# Designing a Minibinder for a DUF4188 Domain-Containing Protein

The target is a DUF4188 domain-containing protein.

Target sequence: MSSIIPQRMTAEIDGDFVVFLIGMRINKWWLPHKWVPVSRAMFRMLKELENSASDDTGFLGVERAGSVFIQYWRSFDHLETYARAGDHEHWPAWARFNALLGKTRGDVGIWHETYLVKAGSYENVYSGMPPFGLGKAMEPQGGLVPATGSREAARDRLRSQ

Starting binder sequence: DVDIFDFGENPDDKNSGFYAMKKIVNEGLADKEMYKAIYELLEDTGVDKPEVRELKEKLEKLI

The two are predicted to dock like this:
Amino acid sequence: MSSIIPQRMTAEIDGDFVVFLIGMRINKWWLPHKWVPVSRAMFRMLKELENSASDDTGFLGVERAGSVFIQYWRSFDHLETYARAGDHEHWPAWARFNALLGKTRGDVGIWHETYLVKAGSYENVYSGMPPFGLGKAMEPQGGLVPATGSREAARDRLRSQ
Amino acid sequence: DVDIFDFGENPDDKNSGFYAMKKIVNEGLADKEMYKAIYELLEDTGVDKPEVRELKEKLEKLI
């Protein structure tokens, strides 16, 4: 069980990064042959990413928030390379995912959104939280720090853009 | 029809994928191949709650 941090905390990440949101919806629960394989592909992909635990993939971390996985990636090239790889366990999951999408005709809903974040073009604050979100994703590189000067500087930078 | 990536984190949520699985299993709405796939999905999620373990035990008798 992760301990909460009672202070206001923030995290800064050096350089650009990517936020990738992906989710699904079961539109017809009585057709498990359509949604069970898609759900399995999603969780197998996630498990593979978490188990790789390496800077080589460019995967920084994930939060599961209801019907959405929020993924943090070092770059779009890393995300795209992972999605296209044909020689890892995740390749079968990705290929199956694409094939199943083509055949569901709306019985399974799927969506994703990708955001390219330029260096400094974000802010974050965590109060009374365990390590979470971008702050958790940066944990190997120092992660969370008290949200004093650096939080205010990030907000000022967002305003000037 | 609502589904979410909740396959056991909130076992009482009637809009969850876990609730859909329970209904399919308890009402006998699938075949052995699908019960095996549901079992494997529950394993893939990694959720370790009593309600999930109970459903997996029921599935073991069906596959």
């Amino acid at each position: 069980m992760s301990s909460i941090i009672p202070q206001r905390m923030t995290a800064e990440i050096d350089g650009d990064f990517v936020v990738f949101l992906i989710g699904m919806r079961i539109n017809k629960w009585w057709l498990p042959h359509k949604w069970v394989p898609v759900s399995r592909a999603m969780f197998r992909m996630l498990k593979e990413l978490e188990n790789s635990a390496s800077d080589d993939t460019g995967f920084l971390g994930v939060e599961r928030a209801g019907s959405v996985f929020i993924q943090y990636w070092r770059s779009f090239d890393h995300l795209e390379t992972y999605a296209r790889a044909g020689d890892h366990e995740h390749w079968p999951a990705w290929a199956r995912f694409n094939a199943l999408l083509g055949k569901t005709r709306g019985d399974v809903g799927i969506w994703h959104e990708t955001y390219l974040v330029k260096a400094g073009s974000y802010e974050n604050v965590y109060s009374g939280m365990p390590p979470f979100g971008l702050g958790k994703a940066m944990e190997p590189q120092g992660g969370l720090v008290p949200a004093t000067g650096s939080r205010e500087a990030a907000r000022d930078r967002l305003r000037s853009q | 029809d609502v589904d979410i990536f909740d396959f056991g984190e909130n076992p009482d949520d009637k809009n969850s994928g876990f609730y859909a699985m329970k209904k399919i299993v308890n009402e006998g709405l699938a075949d052995k191949e699908m019960y095996k796939a549901i079992y494997e999905l529950l394993e893939d999620t990694g959720v370790d709650k009593p309600e999930v373990r109970e459903l997996k035990e029921k599935l073991e008798k069906l596959i």

Every structure and every binding outcome described here was computed rather than measured in a laboratory, so read each effect as a prediction.

## The N-terminal loop and its reach into helix 2

The first step made one edit, I4W, in the loop near the start of the binder. It outperformed the starting design in silico and became the best design so far. The original I4 had only a slight contact with target S67. In the model, W4 lay against target M24, I26 and S39, and its side chain hydrogen-bonded to the backbone of M24. A likely reason is size: the large aromatic ring can cover more of the target's surface than isoleucine can.

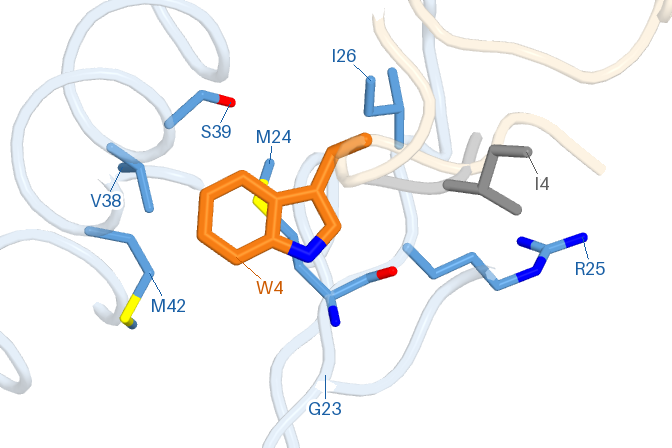
Close-up of I4W, with the old side chain in gray, the new one in orange and target residues including M24, I26 and S39 in blue. Throughout, dashed lines are the polar contacts of just the one model drawn; a bond that most other predictions lack is treated as absent in the text.

The second step combined D3N, next door in the loop, with E40I in helix 2. Predicted binding was about the same, so neither edit was carried forward. Both D3 and N3 used their side chains to hydrogen-bond to the backbone of target S67, and N3 also touched G66. At position 40, the glutamate's salt bridge with target R40 disappeared, although I40 still rested against that arginine. The pair may have been neutral because much of the original contact survived at both positions.

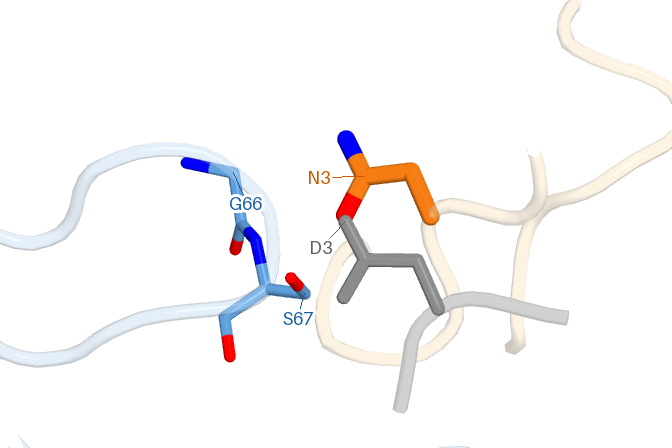
Close-up of D3N beside target residues G66 and S67.

The third step returned to position 3 with D3F and added A37Q in helix 2. The modelled interface improved, and both edits joined the best design so far. F3 gave up the side-chain hydrogen bond to S67 but gained contact with target I26 and W29, along with a backbone-to-backbone hydrogen bond with I26. Q37, like A37 before it, made only light contact with the target. The gain may reflect the match between a greasy aromatic side chain and the nonpolar I26 and W29, but the edits were tested together, so the credit cannot be assigned with certainty.

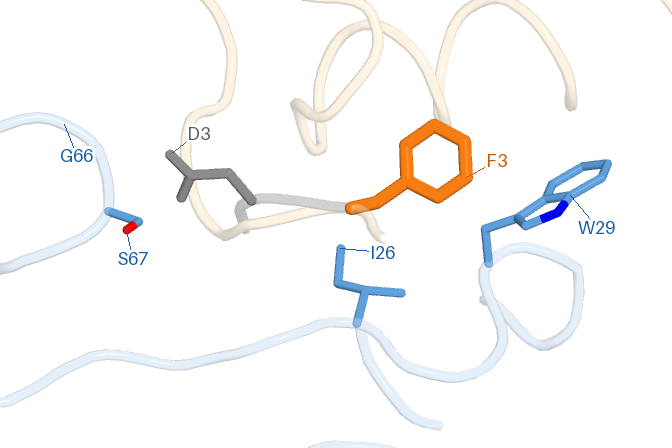
Close-up of D3F with target residues I26, W29, G66 and S67.

The fourth step tried V2I, one position earlier in the loop. It ranked level with the best design so far, which stayed as it was. Valine and isoleucine both lay against target R25, while the neighboring W4 lost its own contact with R25. The two side chains are close in size and equally nonpolar, which may be why the exchange made no real difference.

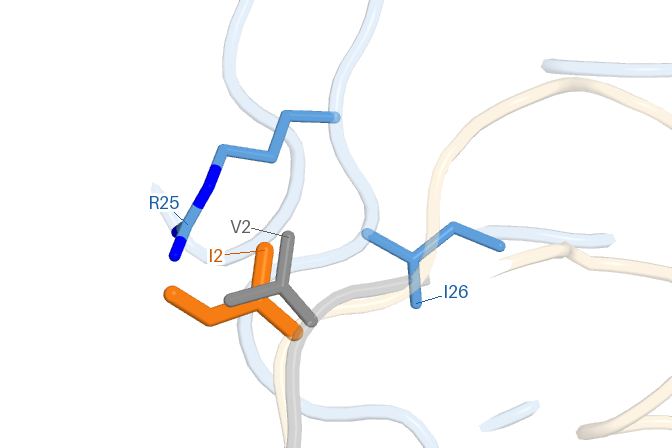
Close-up of V2I beside target residues R25 and I26.

## The two helices against the tryptophans and R40

The fifth step moved to helix 1 with K23F. Predicted affinity decreased, and K23 was kept. Both the lysine and the phenylalanine contacted target W29, so the contacts do not explain the drop. It is still a useful caution: putting an aromatic residue beside a tryptophan is not automatically an improvement.

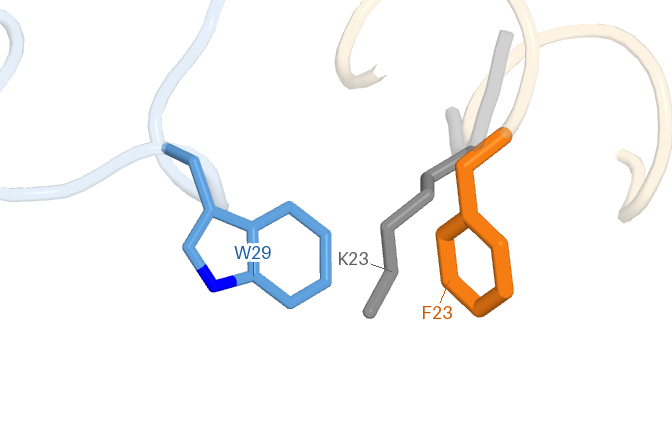
Close-up of K23F beside target residue W29.

The sixth step paired G17M in helix 1 with M34K in helix 2. This version ranked lower than the best design so far, and neither edit was kept. M17 gained contact with target I26, W35 and F43, where G17 had made only light contact. Meanwhile, the binder's F7 lost its contacts with I26, W35 and S39. K34 still touched P32 and H33 but no longer reached V36. One possible reading is that the new methionine took over surface that F7 had been using, though the lysine may have contributed to the loss as well.

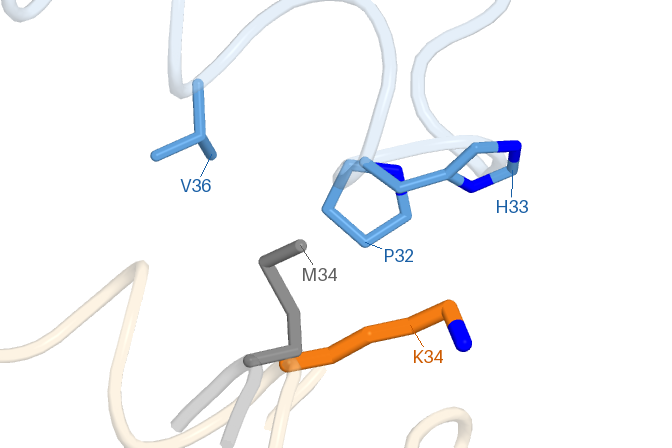
Close-up of M34K with target residues P32, H33 and V36.

The seventh step made two edits in helix 2, Q37Y and L41V. Predicted binding was weaker, and the best design so far did not change. Y37 made firmer contact with target P37 and R40 than Q37 had. The shorter V41 kept S39 and R40 but lost V36 and F43, and the nearby D44 exchanged its salt bridge with R40 for contact with K47. The smaller side chain at 41 probably left some nonpolar surface uncovered, and the extra contact from Y37 did not make up for the overall loss.

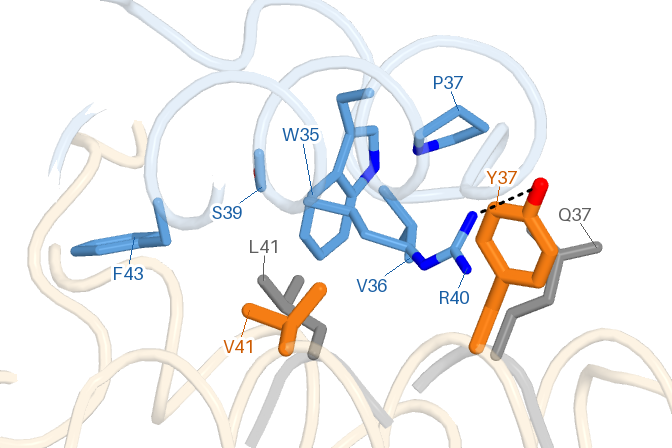
Close-up of Q37Y and L41V with target residues including V36, P37, R40 and F43.

The eighth step tested a larger residue at the same place, combining L41W with E27L at the end of helix 1. The pair underperformed in silico and was set aside. L27 touched W29 as lightly as E27 had. W41 formed a hydrogen bond to target S39 and stayed against S39 and R40, but it lost V36 and F43. F7 also shifted from I26, W35 and S39 toward L46, R64 and F69. The bulky tryptophan may simply be too large to fit where leucine did.

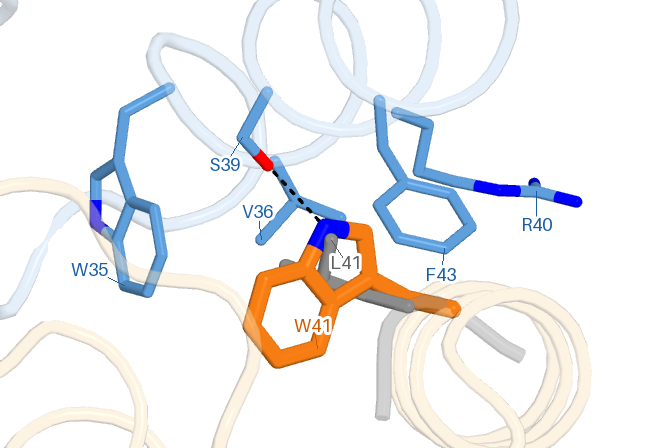
Close-up of L41W with target residues W35, V36, S39, R40 and F43.

## The chain start, helix 1 and the charged positions

The ninth step joined D1W, at the very start of the chain, to I24K in helix 1. The modelled interface deteriorated sharply, and both edits were dropped. W1 made only slight contact with R25 and I26. K24 kept P32 but lost target W29 and W35, and the whole binder shifted in the model, breaking the backbone hydrogen bond between F3 and I26. A charged lysine is a poor replacement for isoleucine among nonpolar side chains, which may account for part of the damage.

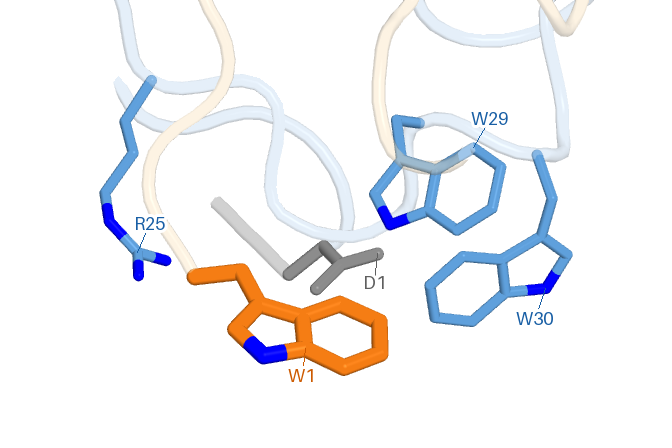
Close-up of D1W with target residues R25, W29 and W30.

The tenth step changed two acidic residues in helix 2, E40Q and E43Q. The result was on a par with the best design so far, which was retained. Q40 lost the salt bridge with target R40 but remained in contact with it, and position 43 went from a slight contact with K47 to no steady contact. Glutamine is similar in size to glutamate, so the remaining contact may have compensated for the lost charge pairing.

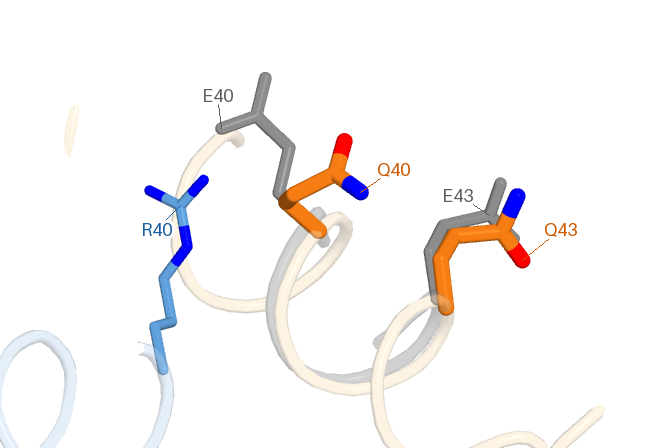
Close-up of E40Q and E43Q beside target residue R40.

The eleventh step combined E9W in the loop with L41D in helix 2. It ranked far lower, and neither edit was kept. The model placed the binder differently on the target: W9 met H33, while D41 formed a hydrogen bond to H33 and salt bridges with K34 and R105, close to the like-charged D107. The original salt bridge between E9 and R64 was gone, as were leucine's contacts at 41. Placing a charge where a nonpolar residue had been may have undermined the original arrangement, but the two edits cannot be separated.

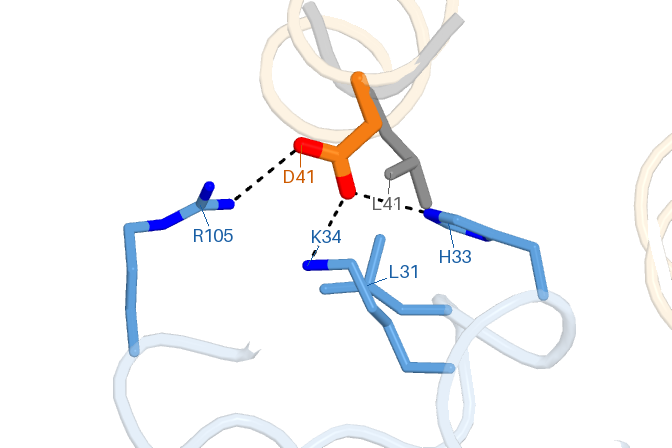
Close-up of L41D, with the old binder laid onto the new pose and target residues L31, H33, K34 and R105.

The twelfth step tested E40Q alone. It performed about as well as the best design so far, so E40 stayed. As before, glutamine lost the salt bridge but kept its contact with target R40. With no second edit involved, this suggests that the charge at position 40 adds little to predicted binding.

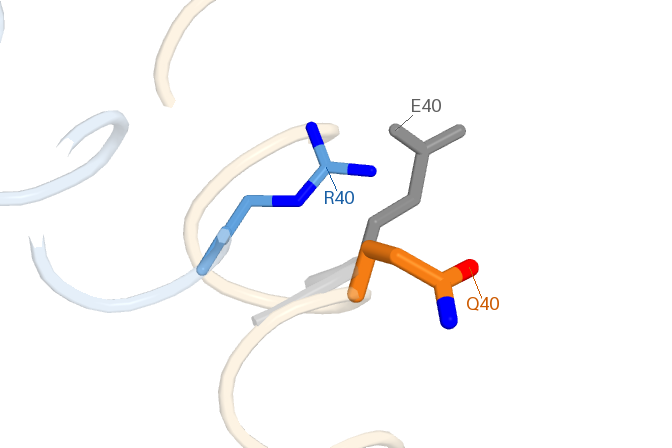
Close-up of E40Q beside target residue R40.

## The loop aromatics and the acidic side of helix 2

The thirteenth step reduced two aromatic residues in the loop, W4V and F7M. Predicted affinity was essentially unchanged, and the aromatics were retained. V4 kept S67 but lost R25. M7 kept W35 and F43 but lost I26 and S39. Elsewhere, F5 gained contact with S67. Valine and methionine are still nonpolar, which may be enough to hold this surface once F3 is in place.

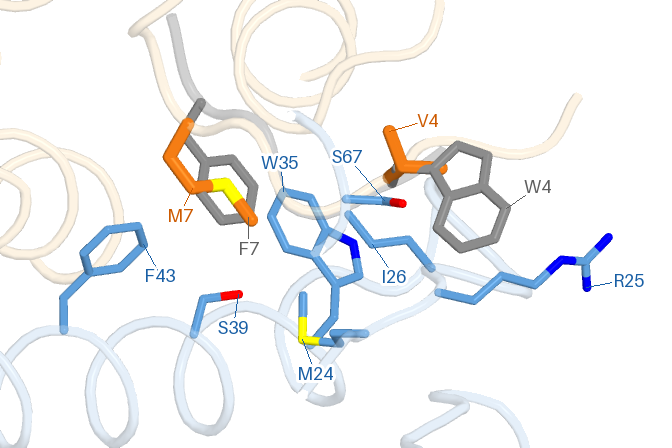
Close-up of W4V and F7M with target residues including R25, W35, F43 and S67.

The fourteenth step changed both acidic partners of target R40, with E40R and D44V. Predicted binding weakened, and both acids were kept. R40 on the binder now sat close to R40 on the target, two positive charges together. V44 touched F43 and R44 but could not form the salt bridges that D44 had made with R40 and R44. Charge repulsion together with lost charge pairing is a plausible cause.

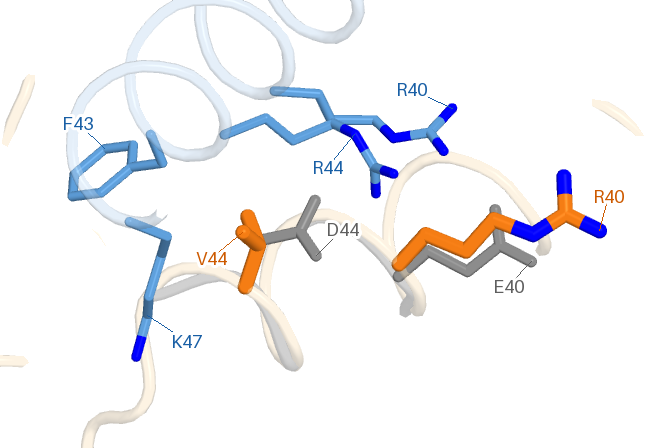
Close-up of E40R and D44V with target residues R40, F43, R44 and K47.

The fifteenth step put aspartate back at position 3 and changed its neighbor, F3D and W4F. The design ranked lower, and the best design so far stood. D3 touched S67 but lost I26 and W29, as well as the backbone hydrogen bond with I26. F4 contacted I26 in place of R25 and S67. A new salt bridge between D1 and target R25 did not rescue the design. The small, charged aspartate probably could not replace phenylalanine against nonpolar neighbors.

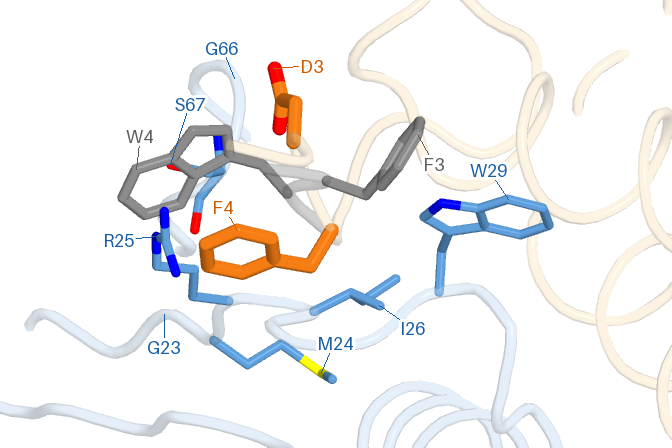
Close-up of F3D and W4F with target residues including R25, I26, W29 and S67.

## Helix 1 and the loop before it

The sixteenth step joined D13Y, in the loop before helix 1, to I24V within it. This version outperformed the best design so far in silico and replaced it. Y13 made only a slight contact with S67, where D13 had no steady contact. V24 kept W29 and P32 but lost W35. Nearby, E27 gained contact with W29 and L29 with W30. The smaller valine may let its neighbors settle closer to the tryptophans, but that is a tentative reading, and either edit could be responsible.

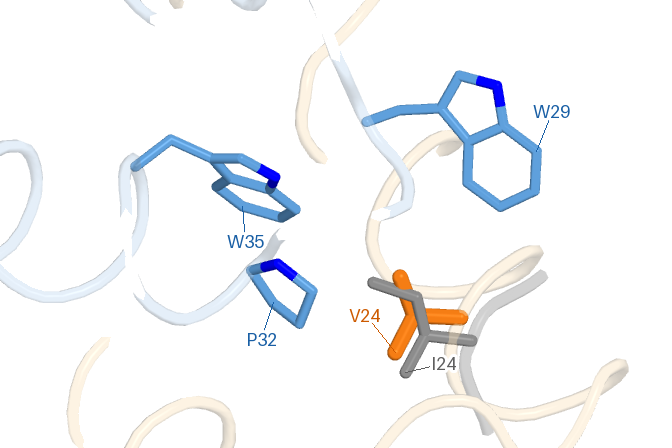
Close-up of I24V with target residues W29, P32 and W35.

The seventeenth step paired E9Y in the loop with A20V in helix 1. Predicted binding was weaker, and E9 and A20 were kept. Y9 had no steady contact, so the salt bridge with target R64 was lost. V20 added W29 to its contact with W35, but V24 lost W29, and F7 lost M24 and I26. Tyrosine carries no negative charge to pair with R64, which may explain part of the decline.

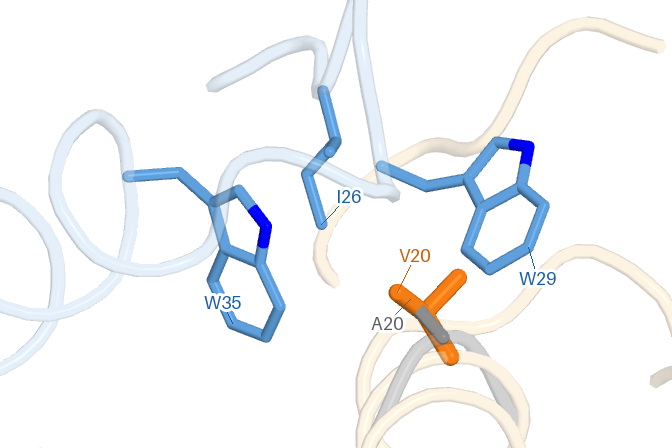
Close-up of A20V with target residues I26, W29 and W35.

## The final design and what this target wants

That was the last step, so the best design overall is the one from the sixteenth: the starting sequence with D3F, I4W, D13Y, I24V and A37Q. It ranked far higher than the starting design, and its modelled interface is a confident one.

Final binder sequence: DVFWFDFGENPDYKNSGFYAMKKVVNEGLADKEMYKQIYELLEDTGVDKPEVRELKEKLEKLI

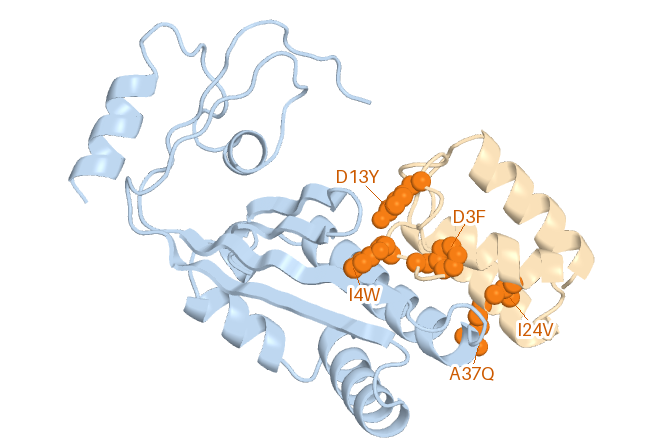
The whole final complex, with the target in pale blue, the binder in pale orange and the side chains that differ from the start as orange spheres.

The predictions favor a nonpolar loop at the start of the binder, set against target M24, I26, W29 and F43. Position 3 appears to want a phenylalanine rather than an acid, though its edits always came with others. Position 4 gained from tryptophan on its own, yet valine later did as well alongside F7M, so a nonpolar residue matters more clearly there than a particular ring.

On helix 1, position 24 seems to suit a modest nonpolar residue facing W29 and P32, and lysine is best avoided. Lysine at 23 is worth keeping over phenylalanine, for reasons the contacts do not show. On helix 2, leucine at 41 looks well sized: valine, tryptophan and aspartate all came with weaker predictions, although each had a partner edit.

Charge matters near the target's arginines, but unevenly. Glutamate at 9, facing R64, and aspartate at 44, facing R40, look worth keeping, since designs that lost them ranked lower, again in combined edits. At position 40, glutamine serves about as well as glutamate, while a positive charge beside target R40 is a risk to avoid.